# Mutations in an antibody Fv directed at 4-carboxymuconolactone decarboxylase

Target, 4-carboxymuconolactone decarboxylase: MENERYLRGLAKLKEVDGHAGEHVINSLSDIAPDFARLLIEFPFGDIYSRPGLDLKSREIAVVAALTALGNATPQLKVHIEGALNVGCTEQEVIEVIMQMAVYAGFPCALNGIFAAKEVFAKRK

Starting Fv, numbered sequentially along each chain: VH: QVQLQQSGPRLVRPSQTLSLTCAISGDSISSTSAVWSWIRQSPSRGLEWLGRTVYQYRWVNEYAVSVKSRITVNPDTSRNQFTLQLNSVTPEDTALYYCARNGYGGDGSGLAYWGQGTLVTVSS VL: QSALTQPASVSGSPGQSITISCTGTSSNIGRSHGITWYQQHPDKAPKVLLRYVSYRASGVSSRFSGSKSGNTASLTISGLQAEDQADYHCSSRASGNTWVFGGGTKLTVL

Here is the predicted structure of the unmutated complex.
């Protein structure tokens, strides 16, 4: 029996990350199934399901944070996809990433732009 | 376990304020895992979500665009209840009014707990 | 007009299967997996049948199933019984943390 956090989290993950997010979860099922469940329940079931911030704004913040980290390019690509799925435009994604040059430097922003370029190409 | 008991007048004159109360037992209105909503039902429009209140770090409200200029939902923690106020009513506001509880985040888990309903007639 | 389109009525004979459609747009049904189906008998509040597209609420018969494809969610009732005669409503999350309902479908069991 699936618990409420899981069902809520899975629905949110599908809405935001779509097939890219499901692929990440399925890729963990053989080696870290409990961690895959936690990735559904906590980020999506608990945090993303809070009513105080809409999904578009959440994905803008995530793209900014992952760009600035500079070492999470696979997850950045998943969340660039997520940003587009919840209503960001390609231009808005690029603007968010460019802004990170101010706070995380040009290398992080350039890596983010190239990640976005790959995601945009795949969706065409 | 969770029960919602509605009260309030069943007849309201046009241009006045419709005011209904929903008393909660078996849960706290301040629960961070619950969202408290008002819904109405009429033959012409079916079910119509009107708005909700939820406790985060503070009370956060959301209202349907169709009634946003006229509606207020007020939590009352001391009485463990929440109210609906709908200003400047017209006969088109005649409906069966329900309060309901949704799960965490107010997401697609559905409205599992409903009040008994109050048929409010708006007429002279 | 309801934001989600349902047929006004559907009928079937005992033992048959029927499907009730709920059609919206890419901004609600198309992207949301927070889709709920309600059953409402006369003079009663709606009762949750399915949530998150296809997950049955506690105590709901396995005769009730749900799916979605594109901008359409579907409720299927197999093995129709007399007590299934009721109104059926769909709902979906919509943009801006809002919610929308279908106009409802009256199911008649012949």
């Amino acid at each position: 029996m699936e618990n409420e956090r899981y069902l809520r989290g899975l629905a949110k993950l599908k809405e935001v990350d779509g097939h890219a997010g499901e692929h990440v979860i399925n890729s963990l099922s053989d080696i870290a199934p409990d961690f895959a469940r936690l990735l559904i329940e906590f980020p999506f079931g608990d945090i993303y399901s809070r009513p105080g911030l809409d999904l578009k704004s959440r994905e803008i913040a995530v793209v900014a944070a992952l760009t600035a980290l500079g070492n999470a390019t696979p997850q950045l690509k998943v969340h660039i996809e997520g940003a587009l799925n919840v209503g960001c435009t390609e231009q808005e994604v690029i603007e968010v990433i460019m802004q990170m040059a101010v706070y995380a430097g040009f290398p992080c922003a350039l890596n983010g732009i190239f990640a976005a370029k790959e995601v945009f190409a795949k969706r065409k | 376990q969770v029960q919602l008991q509605q009260s309030g007048p069943r007849l309201v004159r046009p241009s006045q304020t419709l005011s209904l109360t929903c008393a909660i037992s078996g849960d706290s209105i301040s629960s961070t895992s619950a969202v408290w909503s008002w819904i109405r039902q009429s033959p012409s429009r079916g079910l119509e979500w009107l708005g909700r209140t939820v406790y985060q770090y503070r009370w956060v409200n959301e209202y349907a665009v169709s009634v946003k200029s006229r509606i207020t939902v007020n939590p009352d923690t001391s009485r463990n209840q929440f109210t609906l106020q709908l200003n400047s009513v017209t006969p088109e506001d005649t409906a069966l009014y329900y309060c309901a509880r949704n799960g965490y985040g107010g997401d697609g888990s559905g409205l599992a707990y409903w009040g008994q309903g109050t048929l409010v007639t708006v007429s002279s | 007009q309801s934001a989600l389109t349902q047929p006004a009525s559907v009928s079937g004979s005992p033992g048959q299967s029927i499907t009730i459609s709920c059609t919206g747009t890419s901004s609600n049904i198309g992207r949301s997996h927070g889709i709920t189906w309600y059953q409402q008998h006369p003079d009663k509040a709606p009762k949750v049948l399915l949530r998150y597209v296809s997950y049955r609420a506690s105590g709901v018969s396995s005769r009730f199933s749900g799916s979605k494809s594109g901008n359409t969610a579907s409720l299927t009732i197999s093995g129709l019984q007399a007590e299934d005669q009721a109104d059926y409503h769909c709902s979906s999350r919509a943009s801006g943390n809002t919610w929308v309902f279908g106009g409802g479908t009256k199911l008649t069991v012949l």

All structures and effects reported here come from computational prediction rather than measurement.

1. Light-chain R31F, in CDR-L1, is predicted to leave binding about the same. Arg31 packs against target Glu15 and forms a salt bridge with it. Phenylalanine keeps only the packing, while light-chain Ser32 and His33 gain hydrogen bonds to Glu15, the latter a backbone bond. These may offset the lost charge pair. The starting design remains the current lead.

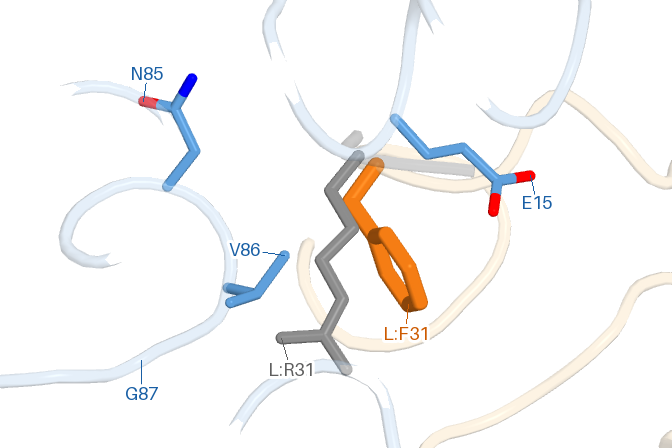
Light-chain R31F is shown with the old side chain in gray, the new one in orange, and target Glu15, Asn85, Val86 and Gly87 in blue. Only one of the repeated predictions is pictured each time, with dashes for its possible hydrogen bonds; the description keeps to bonds found in a majority of the models.

2. Light-chain R93Y, in CDR-L3, is expected to reduce affinity. Arg93 lies near target Lys12, so removing its positive charge might seem favorable. However, the candidate cannot be placed reliably on the target, leaving the result unexplained.

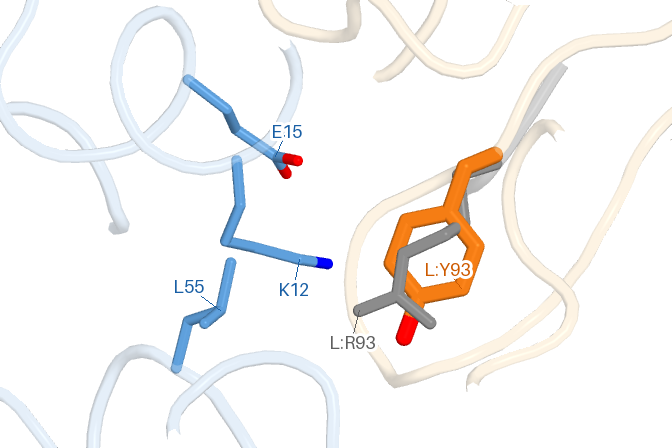
Light-chain R93Y is shown with target Lys12, Glu15 and Leu55.

3. Light-chain S32N, in CDR-L1, is predicted to weaken binding. Ser32 only grazes target Glu15. Asparagine may be too large for the site, but this candidate yields no dependable model of the complex to support that idea.

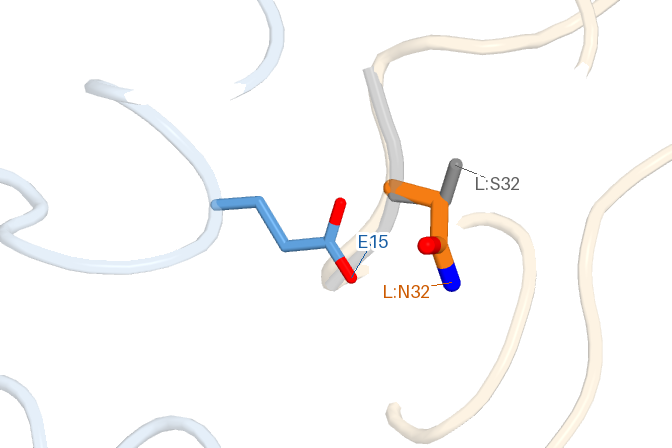
Light-chain S32N appears beside target Glu15.

4. Light-chain H33Y, in CDR-L1, is expected to enhance affinity. His33 rests against Ala11 and Lys14 on a target helix, and tyrosine extends this packing to Glu15. The larger ring probably covers the helix better, outweighing the loss of a hydrogen bond between heavy-chain Gln56 and target Arg50. This candidate becomes the current lead.

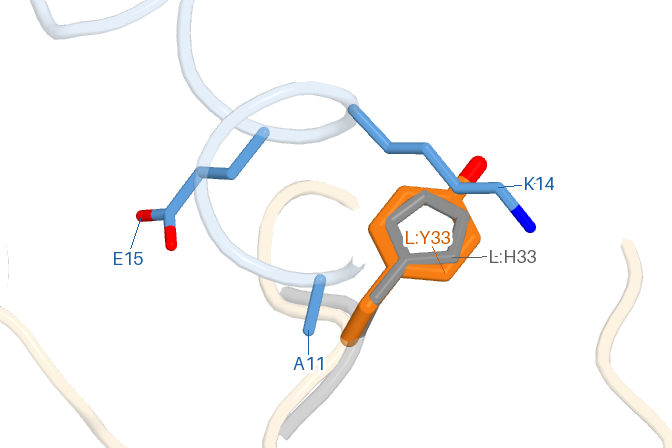
Light-chain H33Y is drawn with target Ala11, Lys14 and Glu15.

5. Light-chain G34E, in CDR-L1, is predicted to improve binding. Glycine makes no consistent contact with the target, whereas glutamate forms a salt bridge with Lys12, apparently worth the nearby like charge of target Glu15. Elsewhere, heavy-chain Gly105 gains a backbone hydrogen bond to target Arg8, and heavy-chain Tyr104 loses its contacts with target Arg8 and Asp46. The mutation is carried forward.

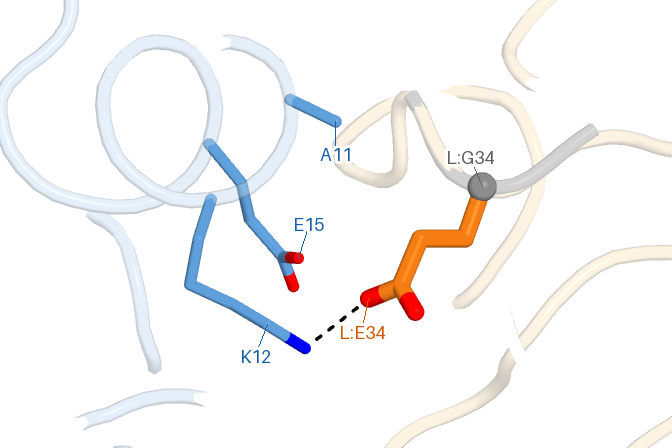
Light-chain G34E is shown with target Ala11, Lys12 and Glu15.

6. Heavy-chain Q56D/G105K, in CDR-H2 and CDR-H3 respectively, is predicted to strengthen binding. Like glutamine, Asp56 lies against Pro51 in a target loop, but its negative charge adds a salt bridge to the adjacent Arg50. Heavy-chain Val60 also comes to rest on Pro51. Lys105 keeps the backbone hydrogen bond that glycine made to target Arg8. The new salt bridge is a plausible cause, although neither mutation is tested alone. Both join the current lead.

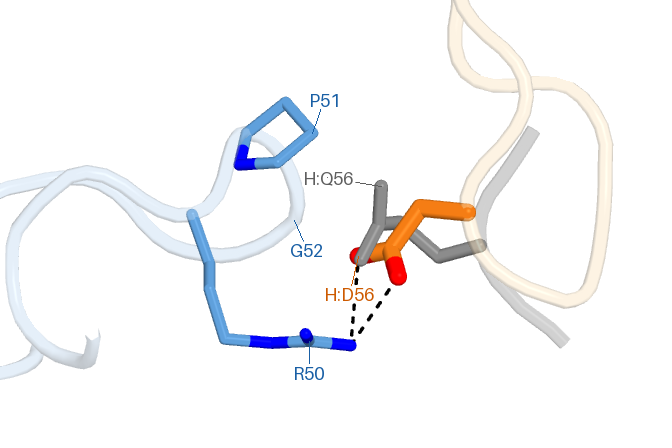
Heavy-chain Q56D appears with target Arg50, Pro51 and Gly52.

7. Light-chain Y55L, in CDR-L2, is expected to hurt binding. Both side chains pack against target Leu7, so the contacts offer no clear explanation. A broad aromatic ring may cover this nonpolar residue better than leucine does. Tyr55 is retained.

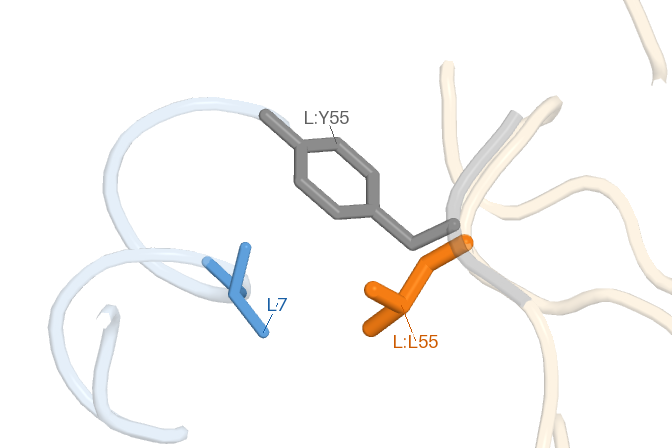
Light-chain Y55L is drawn beside target Leu7.

8. With light-chain R31T/Y55W, in CDR-L1 and CDR-L2, binding is predicted to be greatly impaired. In the current lead, Arg31 packs against target Val86 as well as Glu15, its salt-bridge partner. Threonine keeps only the Glu15 packing, and light-chain Arg93 forms a salt bridge with Glu15 instead. Trp55 stays on target Leu7 and also reaches Glu2. The added contacts evidently do not compensate, but this candidate cannot separate the effects of its two mutations.

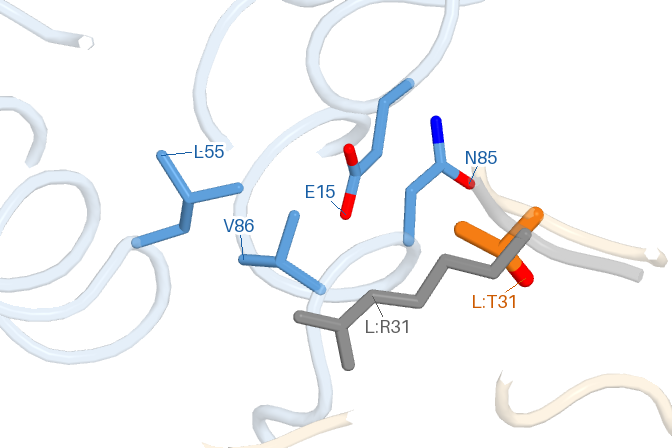
Light-chain R31T is shown with target Glu15, Leu55, Asn85 and Val86.

9. Light-chain R31S/Y55K, at the same positions, is expected to reduce affinity sharply. Ser31 loses the salt bridge and the contact with target Val86, and scarcely reaches Glu15, which again pairs with light-chain Arg93. Lys55 remains against target Leu7 and adds a salt bridge to Glu2. New charge pairs elsewhere seem a poor substitute for Arg31, though either mutation could contribute to the loss.

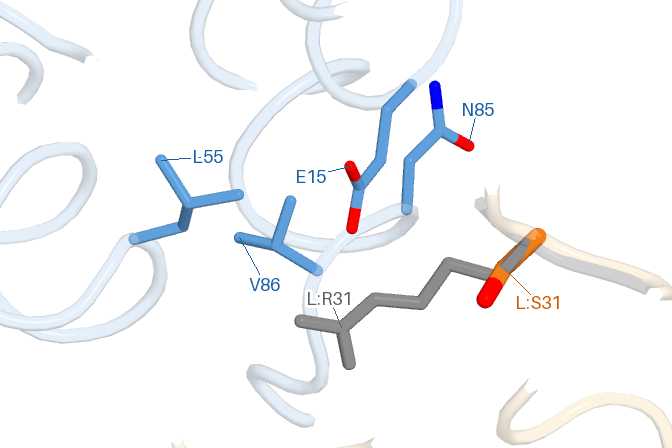
Light-chain R31S appears with target Glu15, Leu55, Asn85 and Val86.

10. Light-chain R31G, in CDR-L1, is predicted to weaken binding severely. Glycine gives up the salt bridge to target Glu15 and the packing against Glu15 and Val86, leaving only a glancing contact with Glu15. A change at this position alone is thus enough for a large loss. Since phenylalanine is tolerated in the starting design, side-chain size may matter as well as charge.

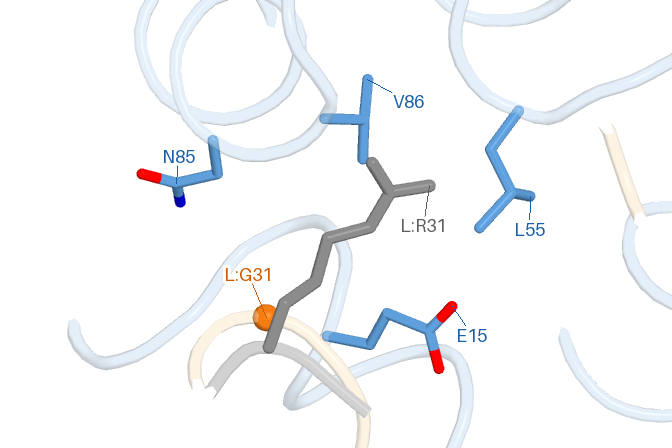
Light-chain R31G is drawn with target Glu15, Leu55, Asn85 and Val86.

11. Heavy-chain D56L/light-chain R31S, in CDR-H2 and CDR-L1, is expected to hurt binding greatly. Leu56 still touches target Pro51 but cannot form the salt bridge to Arg50, and heavy-chain Val60 loses contact with Pro51. Ser31 again only brushes target Glu15. Both the loop and helix regions of the site lose charge pairing, and the share due to each mutation is unresolved.

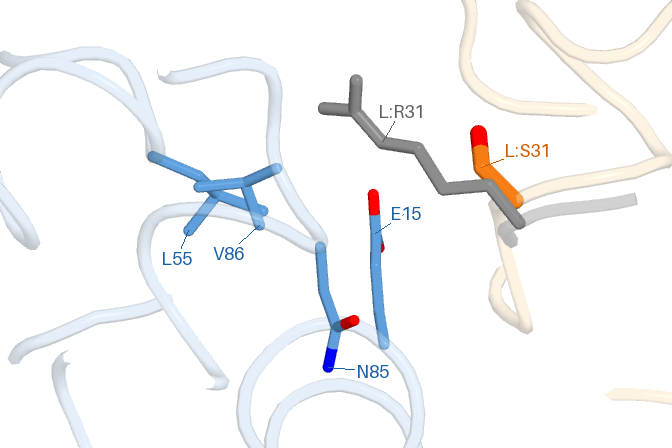
Light-chain R31S is shown with target Glu15, Leu55, Asn85 and Val86.

12. Heavy-chain Y104L, in CDR-H3, is predicted to impair binding. Tyr104 lies against target Glu4 in the current lead, whereas leucine finds no lasting contact. The neighboring Lys105 also loses its backbone hydrogen bond to target Arg8, which suggests that the ring helps position the loop. Light-chain Tyr52 gains packing and a hydrogen bond with Glu4, apparently too little to make up the difference.

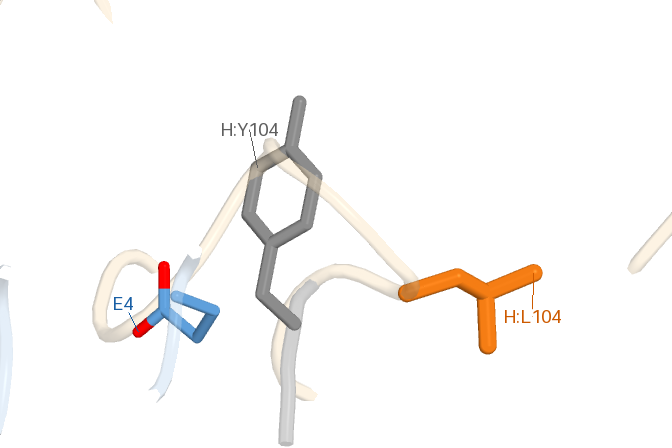
Heavy-chain Y104L appears beside target Glu4.

13. For light-chain R51S, in the framework, reduced affinity is expected. Arg51 forms a salt bridge with target Glu4, while the short, neutral serine does not engage the target consistently. Light-chain Tyr52 again packs against Glu4 and hydrogen-bonds to it, but a neutral partner seems unable to replace the charged one.

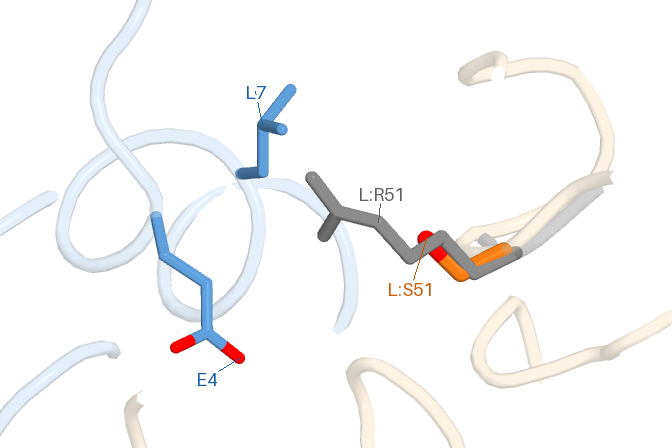
Light-chain R51S is drawn with target Glu4 and Leu7.

14. Light-chain S32Y, in CDR-L1, is predicted to impair binding severely. Tyrosine packs against target Glu15, which serine hardly touches, but light-chain Arg31 loses its salt bridge and its packing against Glu15 and Val86. The ring appears to gain its contact by displacing a more valuable neighbor.

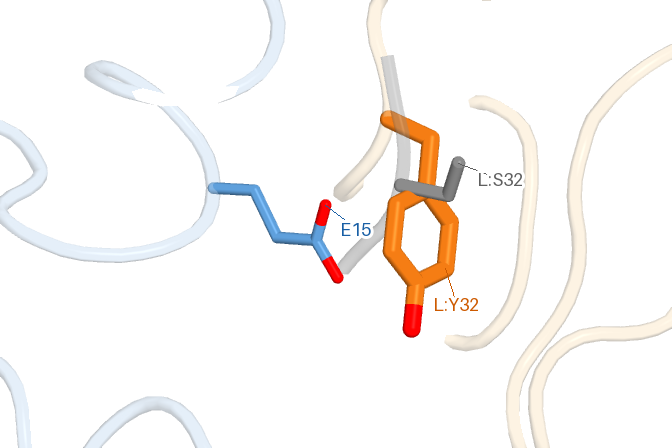
Light-chain S32Y is shown beside target Glu15.

15. Light-chain R51Y, in the framework, is expected to hurt binding. The salt bridge to target Glu4 gives way to marginal contact with Glu4 and Leu7. With both a small and a large neutral residue falling short, the positive charge is probably what this position supplies.

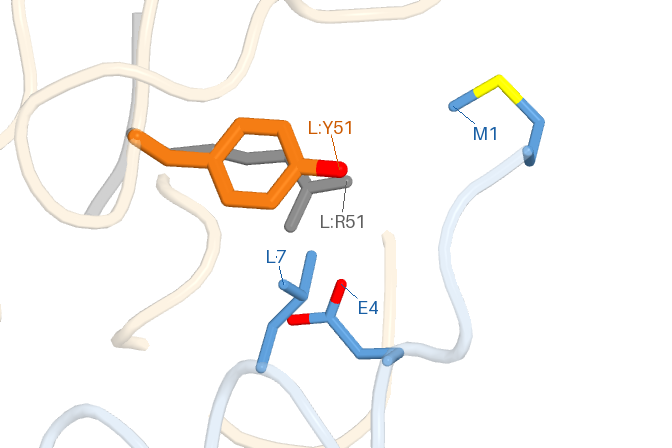
Light-chain R51Y appears with target Met1, Glu4 and Leu7.

16. With light-chain S32R, in CDR-L1, binding is predicted to weaken greatly. Unlike serine, Arg32 forms a salt bridge with target Glu15. However, light-chain Arg31 loses its own bridge and packing there and hydrogen-bonds to the backbone of target Asn85. Heavy-chain Lys105 also comes against the like-charged target Arg8. Competition between the adjacent arginines for Glu15 may explain the loss, possibly together with this repulsion.

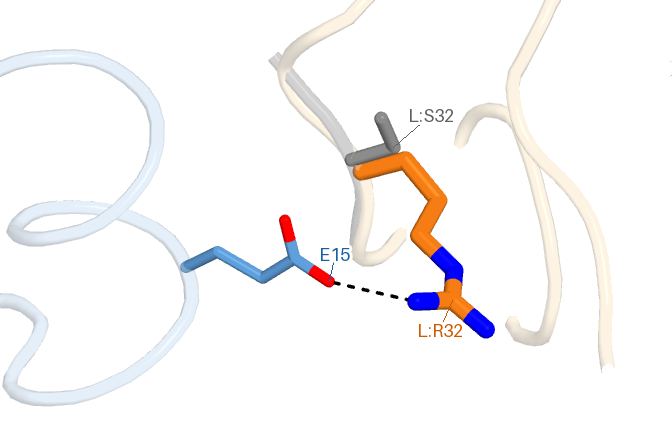
Light-chain S32R is drawn beside target Glu15.

17. Light-chain R31V, in CDR-L1, is expected to reduce affinity by a large margin. Valine only skims target Glu15 and Asn85, losing arginine's salt bridge and its packing against Val86. Light-chain Arg93 pairs with Glu15 instead, and heavy-chain Asp107 approaches the like-charged target Glu4. As with the other short replacements, insufficient reach is a likely cause.

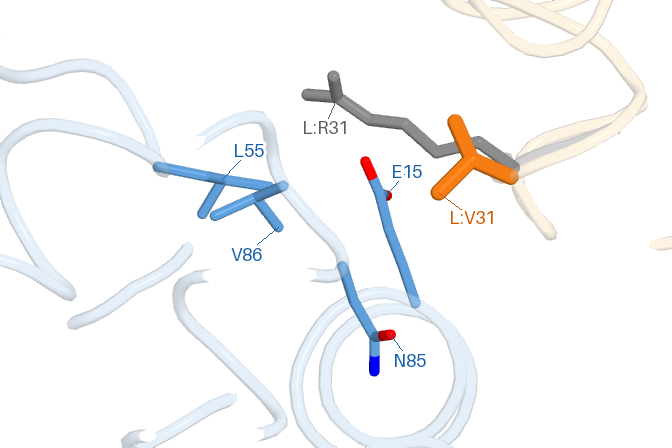
Light-chain R31V is shown with target Glu15, Leu55, Asn85 and Val86.

The best design overall is candidate 6, which carries light-chain H33Y/G34E and heavy-chain Q56D/G105K and is predicted to bind far more strongly than the starting Fv.

Its sequence is: VH: QVQLQQSGPRLVRPSQTLSLTCAISGDSISSTSAVWSWIRQSPSRGLEWLGRTVYDYRWVNEYAVSVKSRITVNPDTSRNQFTLQLNSVTPEDTALYYCARNGYKGDGSGLAYWGQGTLVTVSS VL: QSALTQPASVSGSPGQSITISCTGTSSNIGRSYEITWYQQHPDKAPKVLLRYVSYRASGVSSRFSGSKSGNTASLTISGLQAEDQADYHCSSRASGNTWVFGGGTKLTVL

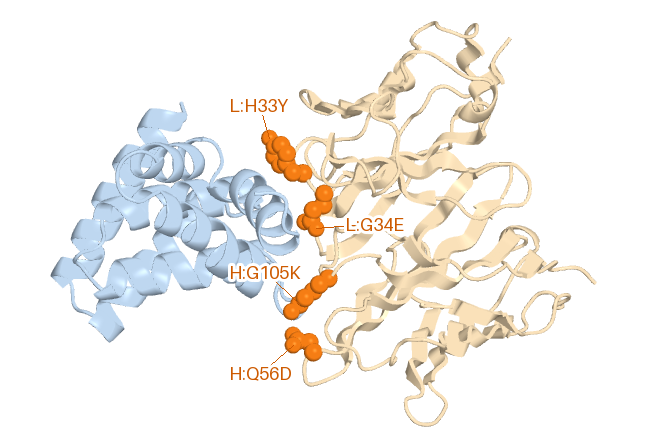
The whole final complex is shown with the target in pale blue, the binder in pale orange, and side chains that differ from the start as orange spheres.

The predictions favor a binder that matches the charges along the target helix and covers its nonpolar surface with aromatic rings. In the light chain, Arg31, Glu34 and Arg51 pair with target Glu15, Lys12 and Glu4, respectively. Light-chain Tyr33 covers target Ala11, Lys14 and Glu15, Tyr52 covers Leu7, Arg8 and Ala11, and Tyr55 rests on Leu7. Heavy-chain Tyr104 lies against target Glu4, next to the backbone hydrogen bond between heavy-chain Lys105 and target Arg8. At the target loop, the favored arrangement has acidic heavy-chain Asp56 facing Arg50 and nonpolar heavy-chain Val54 and Val60 against Pro51, although the gain with Asp56 is seen only together with Lys105.

The predictions disfavor short side chains at light-chain position 31, residues larger than serine at 32, neutral residues at 51 and tyrosine at 93. They also disfavor leucine in place of light-chain Tyr55 or heavy-chain Tyr104. An added contact, even a salt bridge, is not expected to help if it draws light-chain Arg31 away from target Glu15.